# Mutating a nanobody against a hemerythrin HHE domain protein

The target is the hemerythrin HHE cation binding domain protein from Chrysiogenaceae.

Target sequence: MALIQELIHDHKELFCLLDEVRQLGVGNETGRQKLMGAKKALLAHLEKEDRHLYPKLEQASRQDPRLGKIYSSFASEMDEISRFAVAFFEHPWEEKNRLDFARDFGKLYATLRQRISREESILYREFEKLST

Starting nanobody, numbered sequentially: QVQLQESGGGLVQAGGSLRLSCAASERTSSFVGMGWFRQAPGREREFLAQIYLSTGSTYYAESVKDRTTISRDNAKNTVYLEMNNLNADDTGIYFCAAKEGYGGLGPEFYDYWGQGTQVTVSS

Backbone model:
């Protein structure tokens, strides 16, 4: 499977898991297990981008200032988003803090949705141009 | 503050091997990955390798990937760099670094840096 197809598949899997977490909540073991699954899926996806996507975009950007602006913006934004995501998943969510969970999960969900839309419409298309 | 301490530098014969260690002063769950850079005099810091601490996944710079291994011991909060078949171009200061986010492997994405350890390759 080509890298971009894998990355898009990862996005779909992640949101299926996040949607299940939203439905189940964290007041029960099934919901907390789904949350851990979503964490694993997100982190593996981000590592895949770090290892296989960003190095090639960074290299190409040295000869193309237009690509450099796109790459820098996306990389800096992911650095910020991923720090929030890591902190979110490291929190010991349970029923007693379900209101804080709902707020922070909602922020994470919306942030990831918007980021992923821009990745698929902009960043991944720029990457695909490099193989032509 | 978390501190990173490199060890294992020094003088090495050409064709020999380098084995560096980097210990973090305390465990931190916020570290996503740890890696190694090097800097020769008058040059920019050069990425060498990184390992992701929870998964063990690795990434190597193309220029060194065929002779370099990064590994970890999470119980000791330590990462290691092995590099074989050294030559004069490998002389420089080797830095350990740690990052708390994703988004790239340039030096600007690393939050913590060791002081560096000198490696000198003699012919």
């Amino acid at each position: 499977m080509a890298l971009i197809q894998e990355l898009i598949h990862d996005h779909k899997e992640l949101f299926c898991l996040l949607d299940e977490v939203r439905q189940l909540g964290v007041g029960n073991e099934t919901g907390r297990q789904k949350l851990m699954g979503a964490k694993k899926a997100l982190l593996a996806h981000l590592e895949k981008e770090d290892r296989h996507l960003y190095p090639k975009l960074e290299q190409a950007s040295r000869q193309d200032p237009r690509l450099g602006k796109i790459y820098s913006s996306f990389a800096s934004e992911m650095d910020e988003i991923s720090r929030f995501a890591v902190a979110f998943f490291e929190h010991p969510w349970e029923e007693k803090n379900r209101l804080d969970f709902a707020r922070d999960f909602g922020k994470l969900y919306a942030t990831l949705r918007q980021r992923i839309s821009r990745e698929e419409s902009i960043l991944y298309r720029e990457f695909e141009k490099l193989s032509t | 503050q978390v501190q990173l301490q490199e060890s294992g530098g020094g003088l090495v014969q050409a064709g020999g091997s380098l084995r560096l260690s980097c210990a973090a002063s305390e465990r931190t769950s916020s570290f996503v990955g740890m890696g190694w850079f090097r800097q020769a005099p008058g040059r920019e810091r050069e990425f060498l390798a990184q390992i992701y601490l929870s998964t063990g996944s690795t990434y190597y710079a193309e220029s060194v990937k065929d002779r370099t291994t990064i590994s970890r011991d999470n119980a000791k909060n330590t990462v290691y760099l092995e590099m074989n078949n050294l030559n004069a171009d490998d002389t420089g200061i080797y830095f350990c670094a740690a990052k708390e986010g994703y988004g790239g492997l340039g030096p600007e994405f690393y939050d913590y840096w060791g002081q560096g350890t000198q490696v000198t390759v003699s012919s």

All structures and outcomes here are computational predictions, not experimental measurements.

## Design 1: T55H+G101Y

The nanobody's T55, in CDR2, rests against target E47 and hydrogen-bonds to it, while G101 in CDR3 grazes target D79, S82 and R83. The design underperforms heavily in silico, and the starting nanobody remains the incumbent. No reliable binding arrangement emerges. Both mutations add rings, so crowding at either site is a possible cause.

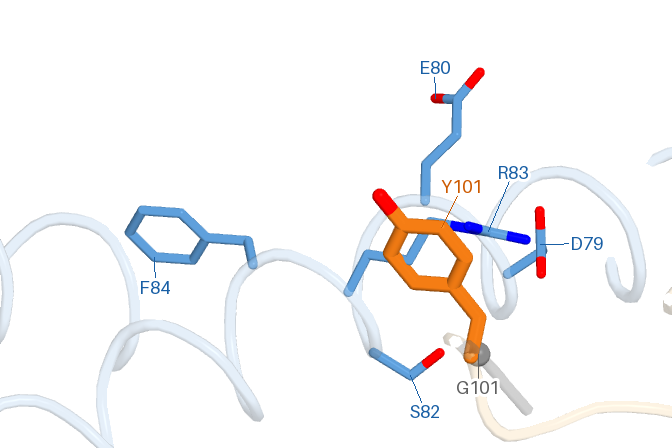
G101Y overlaid on the earlier pose, with the old residue in gray, the new side chain in orange and target D79, E80, S82, R83 and F84 in blue. Throughout, dashed lines are the polar contacts of just the one model drawn; the text counts only contacts that most of the models share.

## Design 2: T55S+S57N

In CDR2, T55 and S57 both hydrogen-bond to target E47, and S57 also lies against target R51. The result is a predicted gain, making this design the incumbent. S55 and N57 preserve the bonds to E47, and N57 still meets R51. Small polar groups appear to suit this carboxylate, but the contacts change too little to explain the gain.

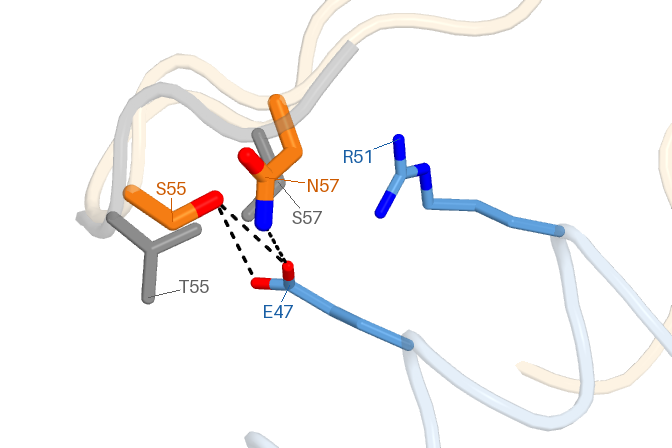
T55S and S57N beside target E47 and R51.

## Design 3: E100S+L105F

Within CDR3, E100 forms a salt bridge with target R83, and L105 only brushes target D50. This design outperforms the incumbent in silico and replaces it. S100 has only faint contact with target R83 and V86, while F105 settles against target D50 and P55. Backbone hydrogen bonds also appear from binder G104 to D50 and from binder F109 to R83. Ring packing and a better seated loop may outweigh the lost salt bridge, though neither mutation can be credited alone.

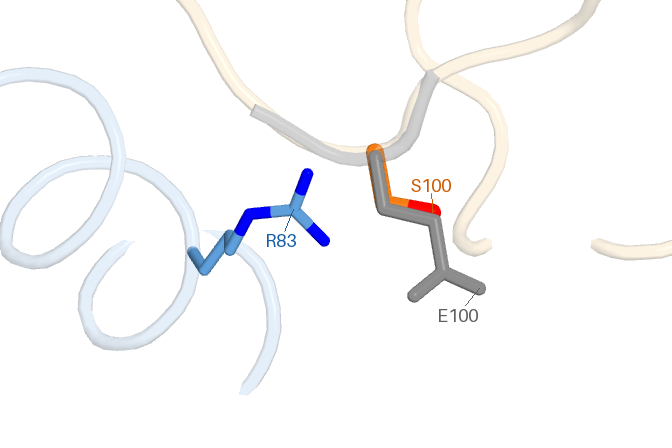
E100S beside target R83.

## Design 4: Y52W+S100D

Y52 in CDR2 lies across target E47, D50 and R51 and hydrogen-bonds to D50; S100 in CDR3 skims target R83 and V86. A large predicted loss follows, with no dependable model of the complex. The larger indole may not fit the tyrosine's site, or aspartate may disturb CDR3.

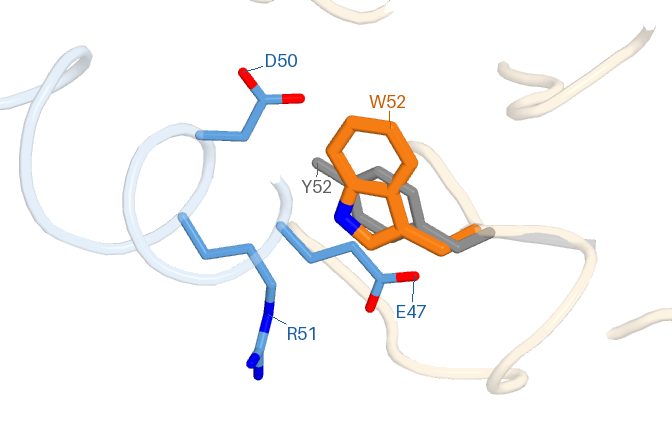
Y52W overlaid on the earlier pose, with target E47, D50 and R51.

## Design 5: V32Q+Y102L

V32 in CDR1 just reaches target V86. Y102 in CDR3 nestles among target L43, L46, E47, D50 and S82, with backbone hydrogen bonds to target D79 and S82. The pair underperforms in silico. Q32 makes fuller contact with V86, and L102 keeps the backbone bonds but packs only against L46. Binder K99 also loses its salt bridge to D50. Leucine probably cannot cover the mixed hydrophobic and polar surface that tyrosine spans.

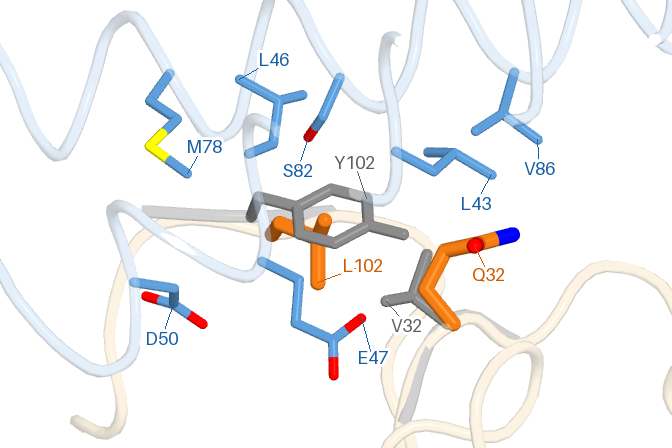
Y102L and V32Q with target L43, L46, E47, D50, M78, S82 and V86.

## Design 6: G101R+G103F

G101 lightly touches target D79, S82 and R83, and its CDR3 neighbor G103 makes a backbone hydrogen bond to target D50. Replacing these glycines brings a predicted loss. The nanobody docks differently, with R101 against D50. F103 retains the backbone bond and contacts target L46, D50, Y54, A75 and M78. This new packing apparently fails to compensate for leaving the earlier arrangement.

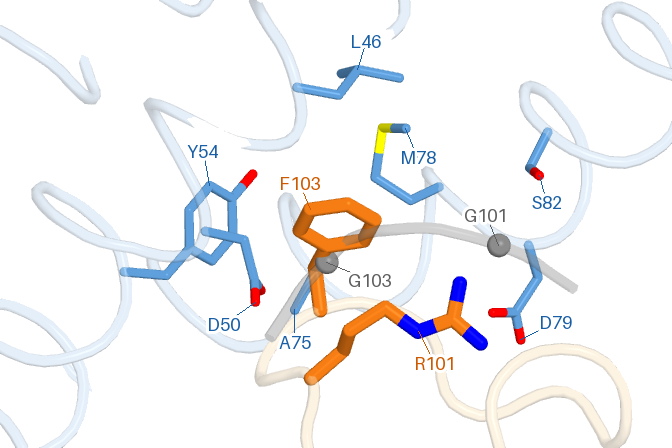
G101R and G103F with target L46, D50, Y54, A75, M78, D79 and S82.

## Design 7: S29D+N57T

S29 in CDR1 has no lasting contact with the target, and N57 in CDR2 hydrogen-bonds to target E47. In silico, the design underperforms by a wide margin. T57 keeps that bond and meets target R51, but D29 sits near target E90, where like charges probably repel. Elsewhere in the binder, Y52 loses its packing against R51, T58 its backbone bond to R51, and K99 its salt bridge to target D50.

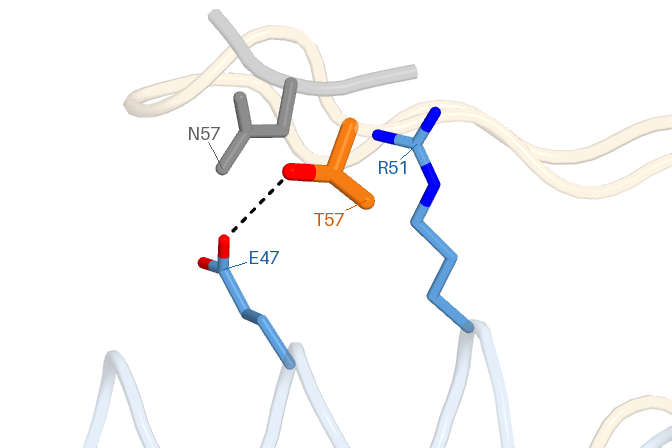
N57T beside target E47 and R51.

## Design 8: S100Y+F105I

In CDR3, S100 grazes target R83 and V86, while F105 leans on target D50 and P55. The outcome is a predicted loss. Despite its size, Y100 hardly reaches R83. I105 holds P55 but gives up D50, and binder F109 loses its backbone bond to R83. A branched side chain may cover this patch less well than a flat ring, though Y100 could also contribute.

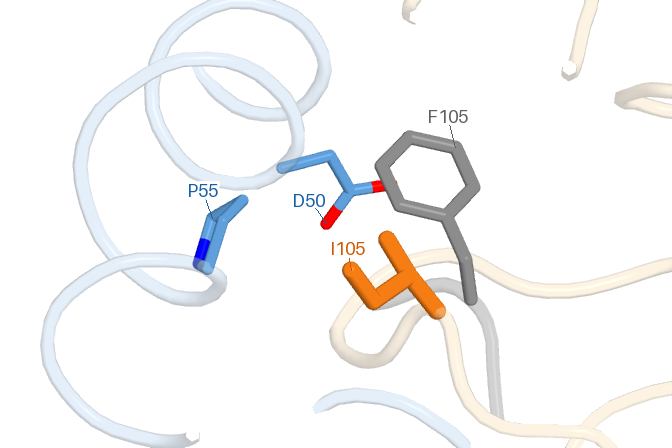
F105I beside target D50 and P55.

## Design 9: S100D+D111E

S100 sits at the edge of target R83 and V86, and D111, also in CDR3, forms a salt bridge with R83. The predicted loss is large, and the nanobody cannot be placed reliably. S100D is shared with design 4, which casts suspicion on it without isolating it. Charge alone is an unlikely explanation, since the starting nanobody docks with glutamate there.

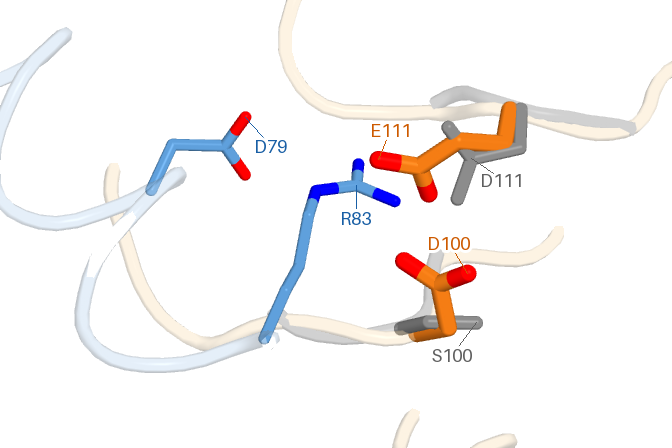
S100D and D111E overlaid on the earlier pose, with target D79 and R83.

## Design 10: Y52Q+G103N

Y52 in CDR2 covers target E47, D50 and R51, and both it and the backbone of G103 in CDR3 hydrogen-bond to D50. This combination underperforms in silico. The binding orientation changes: Q52 touches target E58 and bonds to target Y71, while N103 keeps its backbone bond and meets target Y54 and M78. Losing the ring may release CDR2 from its usual site.

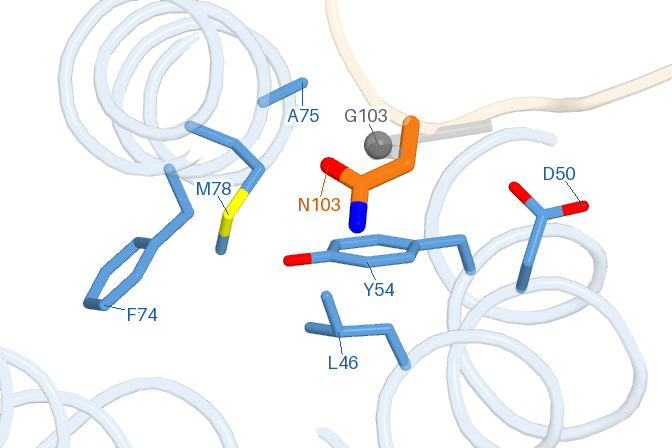
G103N with target L46, D50, Y54, F74, A75 and M78.

## Design 11: S55L+G104K

S55 in CDR2 hydrogen-bonds to target E47, as the backbone of G104 in CDR3 does to target D50. The mutations produce a large predicted loss. Both bonds give way to packing, L55 against target K40, A44 and E47, and K104 against target Y71 and A75. Binder K99 loses its salt bridge, and binder F109 leaves A75. The added bulk seems a poor exchange for polar bonds to these carboxylates.

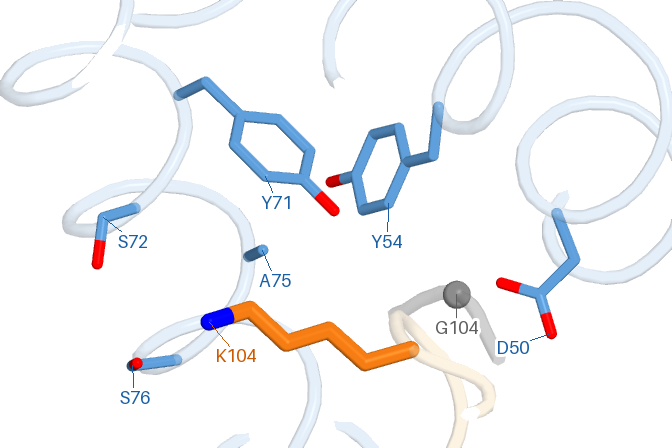
G104K with target D50, Y54, Y71, S72, A75 and S76.

## Design 12: N57S+F105G

N57 in CDR2 bonds to target E47, and F105 in CDR3 rests on target D50 and P55. The design underperforms sharply in silico. S57 only skims target E47 and R51, and G105 makes no persistent contact. Because serine at 57 does bond to E47 in the starting nanobody, removal of the ring is the likelier cause.

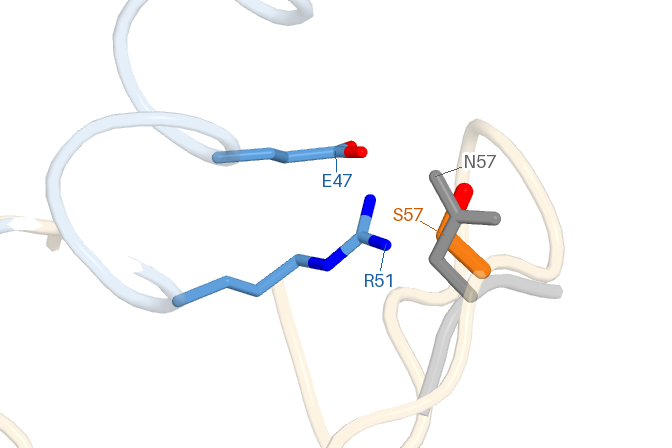
N57S beside target E47 and R51.

## Design 13: S29A+G104L

S29 in CDR1 lacks a steady partner, while G104 in CDR3 bonds through its backbone to target D50. A predicted loss results. A29 now touches target E90, and L104 trades the backbone bond for contact with target A75. As in design 11, binder F109 leaves A75 and the K99 salt bridge disappears, suggesting that a long side chain at 104 displaces its neighbors.

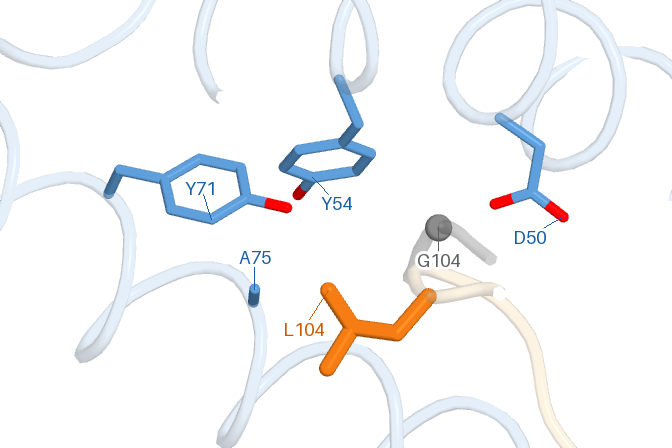
G104L with target D50, Y54, Y71 and A75.

## Design 14: Y102V+G103Y

In CDR3, Y102 fills the site around target L43, L46, E47, D50 and S82, and the G103 backbone bonds to D50. Here the predicted loss is large. The nanobody shifts, bringing V102 against target Y54 and Y71, and Y103 against target D50 and M78, with both backbones bonded to D50. A tyrosine one position along apparently cannot stand in for Y102.

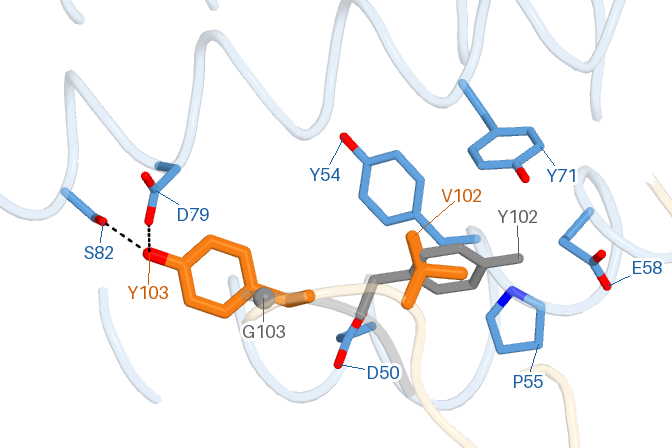
Y102V and G103Y, with the old binder overlaid on the new pose, among target D50, Y54, P55, E58, Y71, D79 and S82.

## Design 15: T28I+K99R

T28 in CDR1 makes no sustained target contact, and K99 in CDR3 forms a salt bridge with target D50. The design outperforms the incumbent in silico, and both mutations are carried forward. I28 still has no steady partner, and R99 merely brushes D50. These contacts do not explain the gain, but they suggest that the salt bridge is dispensable and may not account for the earlier losses.

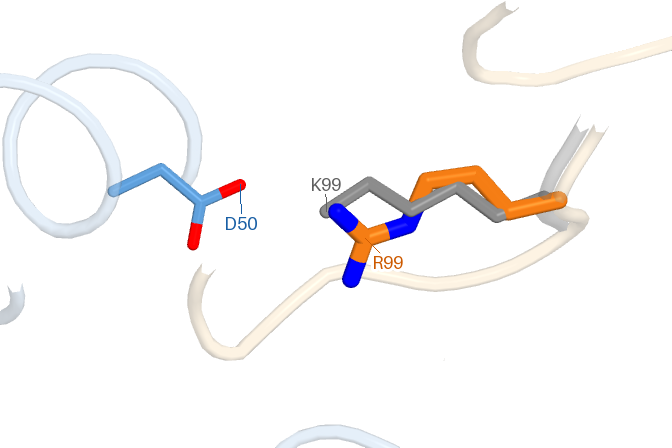
K99R beside target D50.

## Design 16: Y52F+G104P

Y52 in CDR2 lies over target E47, D50 and R51 and hydrogen-bonds to D50, as does the G104 backbone in CDR3. The design roughly matches the incumbent in silico and is not adopted. F52 keeps the ring packing without the bond, and P104 exchanges its bond for contact with target Y54, Y71 and A75. Binder N57 gains packing against E47 and R51, while binder Y102 loses its backbone bond to target D79. New packing may offset the missing bonds, and the ring at 52 seems to matter more than its hydroxyl.

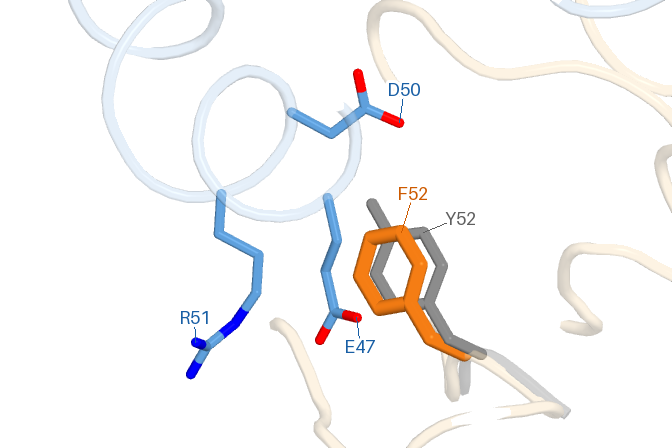
Y52F beside target E47, D50 and R51.

## Design 17: Y59E+R99H

Y59 in CDR2 lies against target R51 and P55, and R99 in CDR3 grazes target D50. The design underperforms severely in silico and yields no trustworthy docking. Glutamate removes an aromatic surface and adds negative charge near an acidic patch, either of which could hurt, but the histidine's share is unknown.

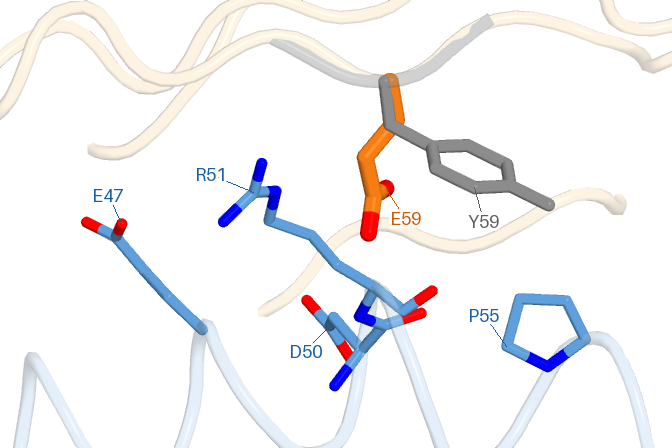
Y59E overlaid on the earlier pose, with target E47, D50, R51 and P55.

## The final design: T28I+T55S+S57N+K99R+E100S+L105F

Design 15 is the best overall. It adds its own mutations to those of designs 2 and 3, for a large predicted gain over the start and a confidently modelled interface.

Final sequence: QVQLQESGGGLVQAGGSLRLSCAASERISSFVGMGWFRQAPGREREFLAQIYLSSGNTYYAESVKDRTTISRDNAKNTVYLEMNNLNADDTGIYFCAARSGYGGFGPEFYDYWGQGTQVTVSS

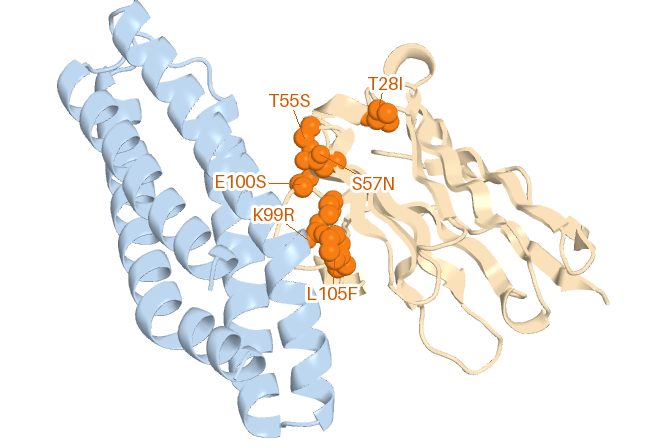
The final complex, with the target in pale blue, the binder in pale orange and the side chains that differ from the start as orange spheres.

## What this target wants from a binder

The predictions favor aromatic rings laid against the target's helices. Binder Y102 covers the site around target L43 and L46, tyrosine or phenylalanine at 52 spans target E47, D50 and R51, and binder Y59 and F105 meet target P55. Binder F109 rests on target A75, S76 and D79.

Around those rings, they favor well placed polar groups: binder S55 and N57 for target E47, the backbones of binder G103 and G104 for target D50, and binder D111 for target R83. Salt bridges from binder positions 99 and 100 appear optional.

They also favor keeping the glycines at binder 101 and 103; every design that replaces G103 docks differently and underperforms. At 104, proline is tolerated alongside Y52F, whereas leucine and lysine accompany losses. Other changes to avoid in the binder are removing interface rings, adding bulk at 52 or 55, and placing aspartate at 29 or 100. Because every design pairs its mutations, these preferences for individual positions remain inferences.